The target was a J domain-containing protein from Mollusca.

Target sequence: MENLYDILGCDQSASHERLKKAYQNLALKYHPDKNTISNTPENHEMFIKINQAWKILSDPTLRSHFDLRWRERGLTQDWPVQDNIDFAEFVPDSIEPEFFSYPCRCGGHYILEPNDLTLHLDIVCCDTCSLCVTVNYPES

Starting minibinder sequence: SEEEFRAYLAFAEYLIERMVYIKFRRGFSEEEVYRRLEAFIAQFSPEMRERLRAHLRRLVEEYLRRQ

Co-folded model of the target and the binder:
């Protein structure tokens, strides 16, 4: 889990306006159309990371969830989980293609929606029986 | 400690928020949402349950207002 504030070069207490300015400067620096000499896979990946960090930190609700998850990242929690599932085993949801789903033994599904993917939500509960599983995301 | 309790509570509230959102998008009725989330909440301590039920009620009422 990466610290999104570090990606933008800001501290966790930064105001929305400070985050916005940091994002705009970095987006210009790493923009594919503006950086012909450094049009490398590394710069493209950095541009993606900058945009993703801004997507989360610019939204007060997503920012609040990230701050909670970041604070809790090292704590052991004894949630009653039934399984540990790699995100690679999730498939695009048949009803909502932007969502990802994994079948539950009860006949329901574990659903990950776009904000969950952005935040790397690691505990998800079945839409029917509410039993929970852990989700493993690839390190990037 | 009080800080650990509040952190655990906040995470449980976040999980409930997600479950309520997903269930309504999947077409669950208000009654079904309450029934299933009450079953989830039942596994927690009495103090946690009281707070989580209040949170659940606020979330459901907010969703219905947006209808």
């Amino acid at each position: 889990m990466e610290n999104l504030y570090d990606i933008l070069g800001c501290d966790q207490s930064a105001s929305h306006e400070r985050l916005k300015k940091a994002y705009q400067n970095l987006a210009l620096k790493y923009h594919p159309d503006k950086n012909t000499i450094s049009n490398t896979p590394e710069n493209h990946e950095m541009f993606i990371k900058i945009n993703q960090a801004w997507k989360i930190l610019s939204d007060p609700t997503l920012r609040s969830h990230f701050d909670l998850r970041w604070r809790e990242r090292g704590l052991t929690q004894d949630w009653p989980v039934q399984d540990n599932i790699d995100f690679a085993e999730f498939v695009p949801d048949s009803i909502e293609p932007e969502f990802f789903s994994y079948p539950c033994r009860c006949g329901g599904h574990y659903i990950l929606e776009p904000n969950d993917l952005t935040l790397h939500l690691d505990i998800v509960c079945c839409d029917t029986c509410s039993l929970c599983v852990t989700v493993n995301y690839p390190e990037s | 400690s009080e800080e650990e309790f509040r952190a655990y509570l906040a995470f449980a509230e976040y999980l409930i928020e997600r479950m309520v959102y997903i269930k309504f998008r999947r077409g669950f009725s208000e009654e079904e949402v309450y029934r299933r989330l009450e079953a989830f909440i039942a596994q927690f301590s009495p103090e946690m349950r009281e707070r989580l039920r209040a949170h659940l009620r606020r979330l459901v009422e907010e969703y219905l207002r947006r209808q």

All structures and effects described here came from computation, and none was measured experimentally.

The variant Y14->M + F28->V ranked lower than the parent sequence, the best design so far, which at this stage was the starting one. In the first binder helix, Y14 had rested against the target's H65, while F28, in the following loop, only grazed target D127 and T128. The variant could not be placed reliably, so the cost of removing either ring remained unknown.

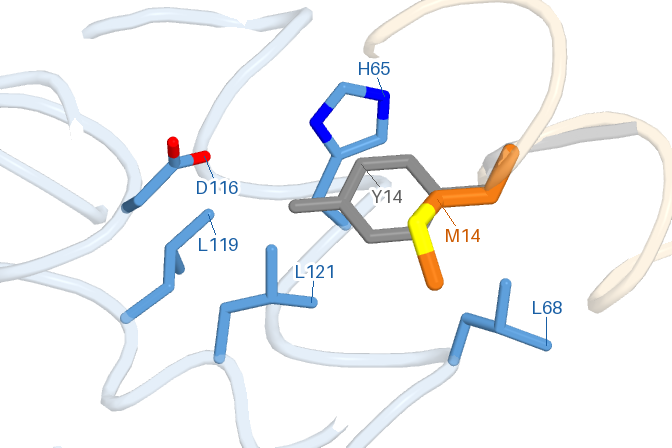
Y14->M is shown on the parent's pose near target H65, L68 and L119, with the old side chain gray, the new one orange and target residues blue. Here and below, any dashes link polar atoms that lie close in one sampled model; the description keeps to bonds found in a majority of the models.

Predicted affinity was lower for Y14->E + R26->Y. Binder R26 had formed salt bridges with the target's D93 and D127, which a neutral tyrosine cannot do, and glutamate removed the ring that lay against target H65. No dependable model of the complex emerged, and either loss could have been responsible.

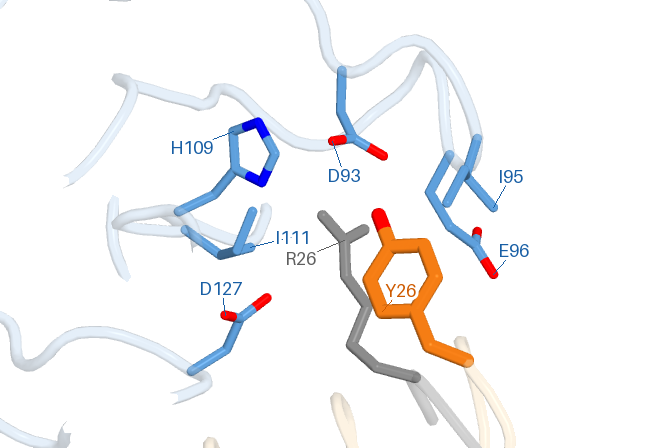
R26->Y is overlaid on the parent's pose among target D93, I95, I111 and D127.

With A12->Y + E17->P + R18->Q, computed binding went down sharply. Binder R18 had paired with the target's D116, hydrogen-bonded to the backbone of I111 and leaned on L121. Glutamine lacked its charge, tyrosine added bulk where binder A12 had met target W79, and proline probably disturbed the helix, although E17 itself had no stable contact. The binding mode was too uncertain to separate these explanations.

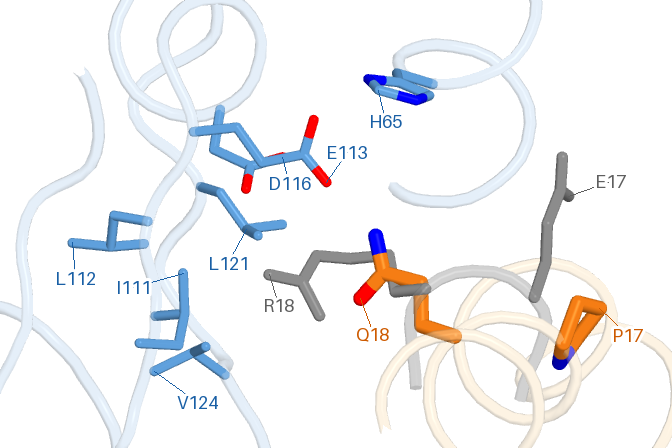
R18->Q and E17->P are shown with target I111, D116 and L121.

F11->Y + A12->V + E17->R was expected to be a weaker binder. The binder's F11 had sat against target W79 and I123, with A12 also against W79. A hydroxyl in this nonpolar patch may have been unfavorable, as may valine, which suits helices less well than alanine. Without a trustworthy placement, both ideas remained inferences.

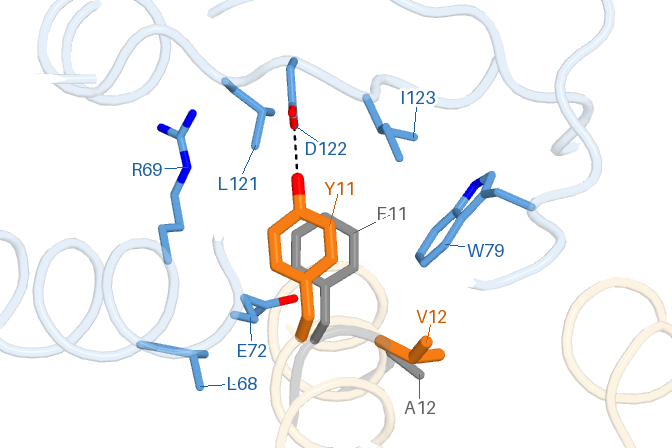
F11->Y and A12->V appear beside target E72, W79 and I123.

The single change I22->L ranked lower. Binder I22 had made a hydrophobic contact with the target's I111, and the leucine variant could not be positioned with confidence. Because the two side chains match in size and are both nonpolar, the result suggested that the shape of the branching mattered here.

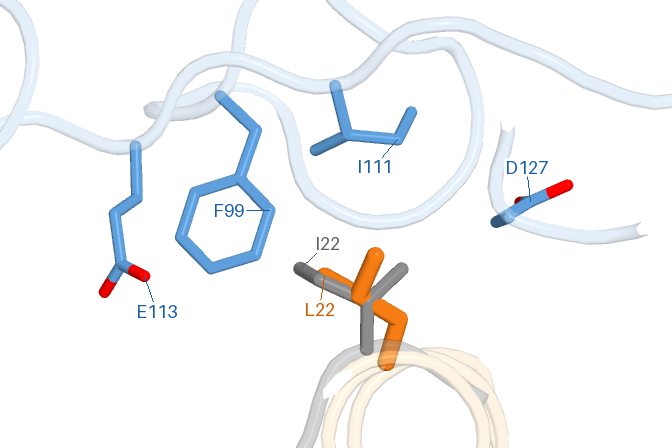
I22->L is drawn with target F99, I111 and E113.

K23->N ranked far higher and became the parent sequence. Binder K23 had hydrogen-bonded to the backbone of target C126 and D127, whereas the shorter asparagine only brushed D127. Elsewhere, binder I22 and R26 gained contact with target F99, and binder R36 bonded to the backbone of D127. Binder A12, L15 and M19 loosened from target W79, I123 and C125, respectively. Since asparagine did so little directly, the gain probably came from letting the binder settle differently against the target's loops.

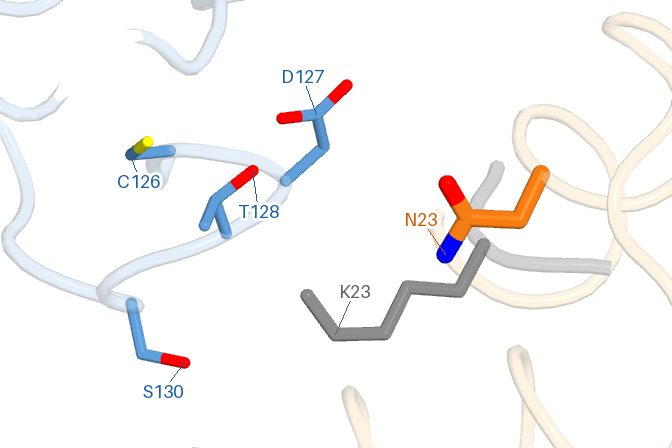
K23->N is shown next to target C126, D127 and T128.

Computed binding went up with M19->Q + A39->N, and both changes were carried forward. Binder residue 19 stayed only lightly in touch with the target. In the second binder helix, A39 had just reached target S130, but N39 hydrogen-bonded to the backbone of T128, and the nearby binder R36 also gained a bond to T128. An amide suits exposed loop backbone, which made N39 a plausible contributor, though it was never tested alone.

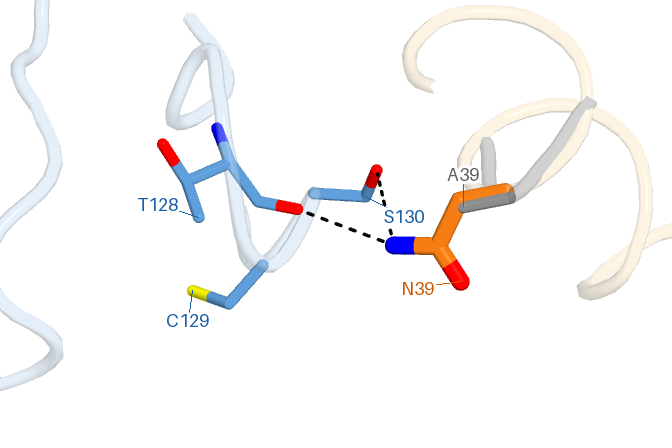
A39->N is shown alongside target T128, C129 and S130.

Predicted affinity was much lower for A12->G + R25->L. Leucine kept the contact of binder R25 with target F99 but gave up its salt bridges to E96 and E98. Glycine lost a faint contact with target W79 and may have made the helix less stable. Binder E3, A7 and Y8 also lost their hold on target L75, E72 and T76, respectively, so the damage appeared to extend along the helix.

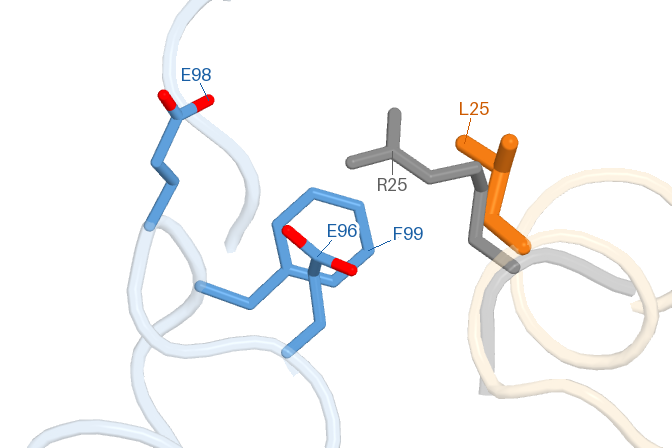
R25->L is displayed with target E96, E98 and F99.

Q43->E left the ranking essentially unchanged and was not kept. Binder Q43 had only skimmed the target's S130, and glutamate found no lasting partner. Hydrogen bonds from binder Y8 and N39 to the backbone of target W79 and T128 also disappeared, suggesting that neither was decisive in this parent.

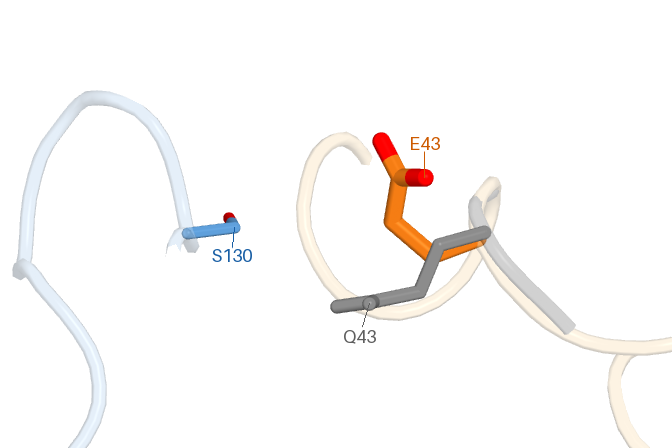
Q43->E is pictured near target S130.

E4->A + R6->E + Y8->R was expected to be a stronger binder and became the new parent sequence. Binder Y8 had lain against target T76 and W79 and bonded to the W79 backbone. Arginine still lay against both, and its charged tip formed a salt bridge with target E72 and hydrogen bonds to T76 and the backbone of Q77. Binder A4 settled onto target L75, which E4 had scarcely reached, while residue 6 remained peripheral. Binder A7 and F11 gained contacts with target R71 and E72, respectively. R8 offered the clearest chemical explanation, but the improvement belonged to the changes together.

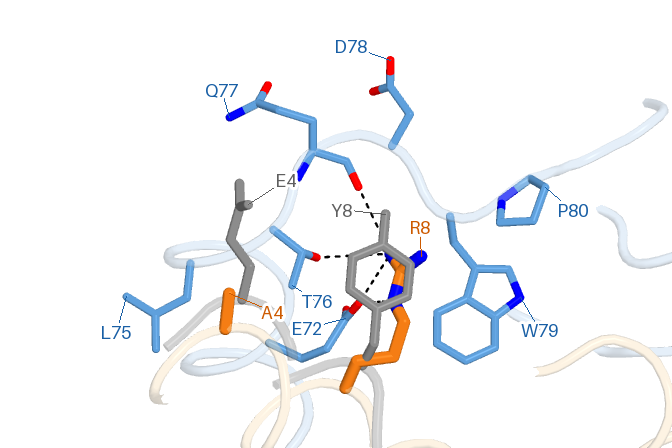
Y8->R and E4->A are shown with target E72, L75, T76, Q77 and W79.

Computed binding fell steeply with A7->R + Q19->F. Binder A7 had fitted against target R71, E72 and L75, whereas arginine kept only L75 and reached out to pair with D78. Phenylalanine made firmer contact with target C126 and D127 than Q19 had, and binder Y14 gained target L68. However, binder R8 lost its bonds to target E72 and T76, and binder A4 left L75. The larger side chains may have displaced the helix, trading established contacts for less useful ones.

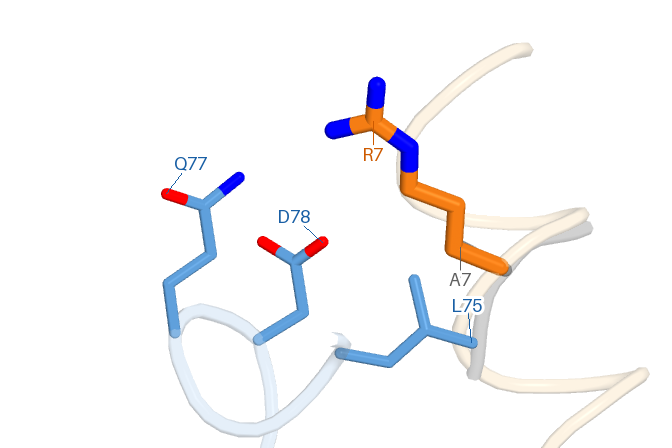
A7->R is shown near target L75, Q77 and D78, with the parent binder laid onto the variant's pose.

On its own, R8->N lowered the predicted affinity. Asparagine managed a hydrogen bond to target E72 but lost the salt bridge and the contacts with T76, Q77 and W79. Binder A4 and A7 also came away from target L75. This isolated the value of R8, presumably its combination of length and charge, which seemed to hold the start of the helix in place.

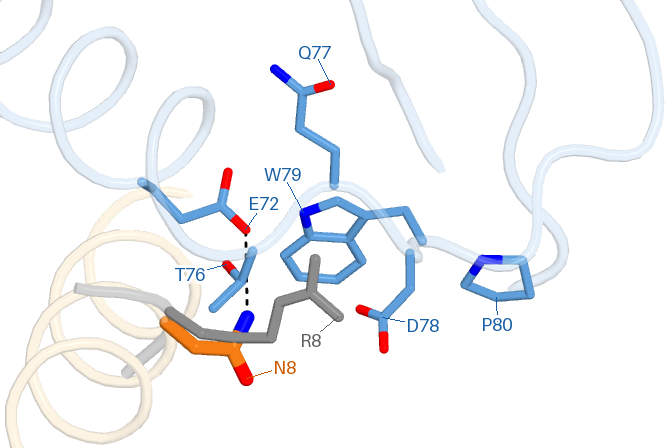
R8->N is drawn among target E72, T76, Q77 and W79.

E3->P + A4->L + I22->Y ranked far lower. Binder E3 and A4 had both touched target L75, and binder I22 had nestled among target F99, I111 and E113. Tyrosine may have been too large for a site that had already disfavored leucine. The complex could not be modelled convincingly, however, and the changes at the start of the helix may also have contributed.

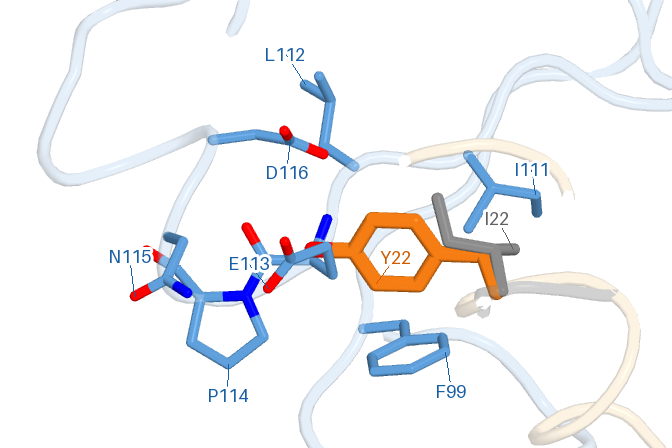
I22->Y is superimposed on the parent's pose beside target F99, I111 and E113.

R8->L + Y14->N was expected to be a much weaker binder. Leucine could not reproduce the bonds of binder R8 to target E72, T76 and Q77, and asparagine removed the ring that had met target H65. No reliable placement was found. The result agreed with the earlier cost of replacing R8, while the share due to Y14, always changed alongside another residue, stayed unresolved.

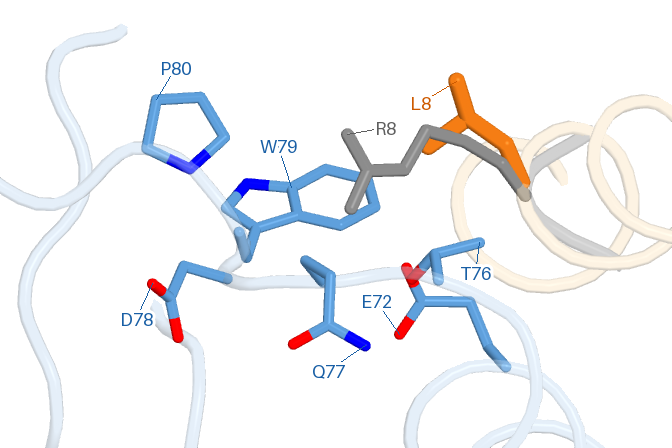
R8->L is placed on the parent's pose with target E72, T76, Q77 and W79.

For F40->T, predicted affinity was far lower. In the second binder helix, F40 had pressed against target C125 and S130, and its backbone had hydrogen-bonded to S130. Threonine made only glancing contact with target T128 and S130, and binder R8 lost its bond to the backbone of target Q77. The large ring probably filled space that a small polar side chain could not, and it may also have supported the binder's own fold.

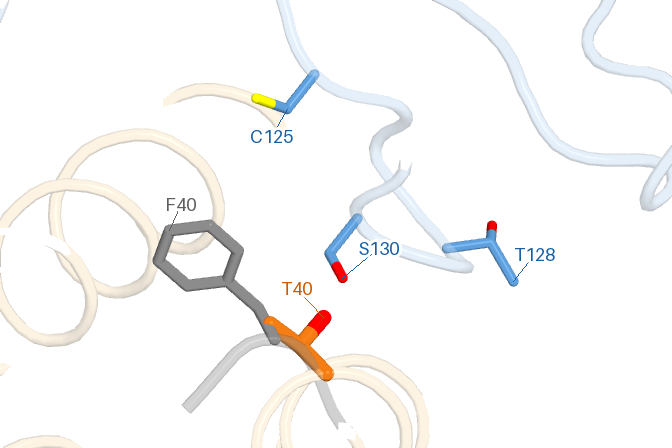
F40->T is shown against target C125, T128 and S130.

E3->M + E17->I sent computed binding down substantially. Methionine touched target L75 less than binder E3 had, and residue 17 had no consistent target contact before or after. Binder R8 lost its contacts with target T76 and Q77. The local contacts did not explain so large a drop, though replacing exposed glutamates with hydrophobic residues may have affected the helix itself.

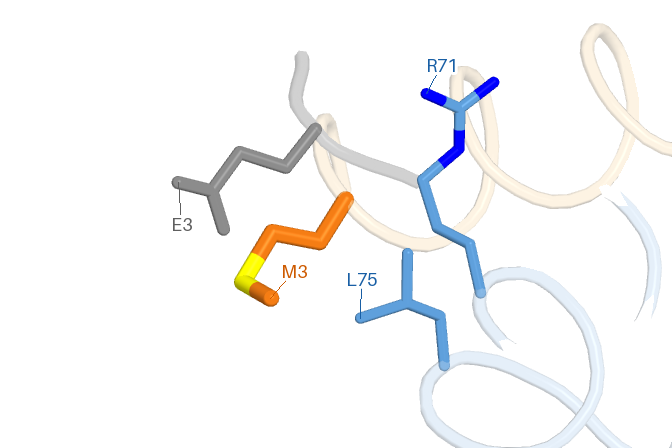
E3->M is displayed near target R71 and L75.

L15->T + R18->Q ranked much lower. Threonine offered less nonpolar surface where binder L15 had met target W79, and glutamine could not keep the salt bridge from binder R18 to target D116. The variant's position on the target was uncertain. Both variants containing R18->Q had fared very poorly, which pointed toward the arginine without isolating it.

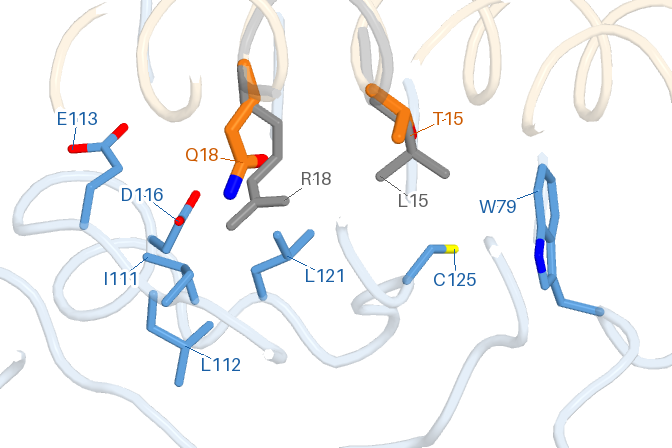
R18->Q and L15->T are overlaid on the parent's pose with target W79, I111, D116 and L121.

The best design overall carried E4->A + R6->E + Y8->R + M19->Q + K23->N + A39->N. It ranked far higher than the starting design, and its interface was predicted with confidence.

Final minibinder sequence: SEEAFEARLAFAEYLIERQVYINFRRGFSEEEVYRRLENFIAQFSPEMRERLRAHLRRLVEEYLRRQ

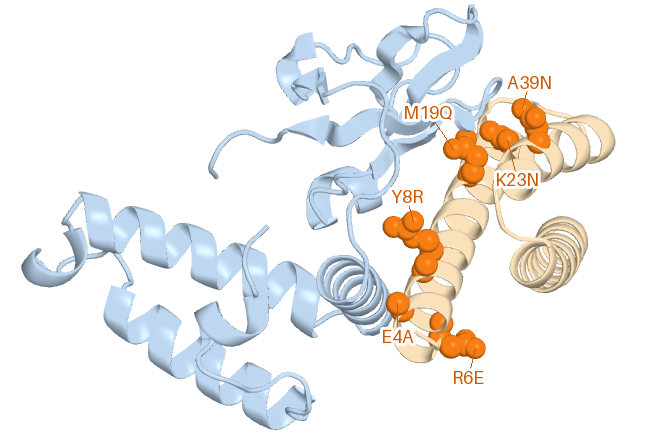
The final complex is shown with the target pale blue, the binder pale orange and the side chains that differ from the start as orange spheres.

For this target, the predictions favored a helix that combined nonpolar contacts with arginines reaching acidic residues. Binder R8 paired with target E72, R18 with D116, R25 with E96 and E98, and R26 with D93 and D127, although only R8 was tested alone. Single changes also supported isoleucine at binder position 22, against target F99 and I111, and a large ring at 40, against target C125 and S130. Binder F11 and L15 covered target W79 and Y14 met H65, but the evidence for these came from combined changes.

The favored design also had small residues at binder positions 4 and 7, close to target L75, and asparagine in place of lysine at 23. Binder R36 and N39 supplied polar partners for the target loop at D127 and T128, while position 43 tolerated either glutamine or glutamate. The predictions argued against removing the interface arginines, reshaping I22 or shrinking F40. Less directly, they discouraged bulk at binder positions 7 and 19, proline or glycine within the first helix, and hydrophobic replacements for its exposed glutamates at 3 and 17.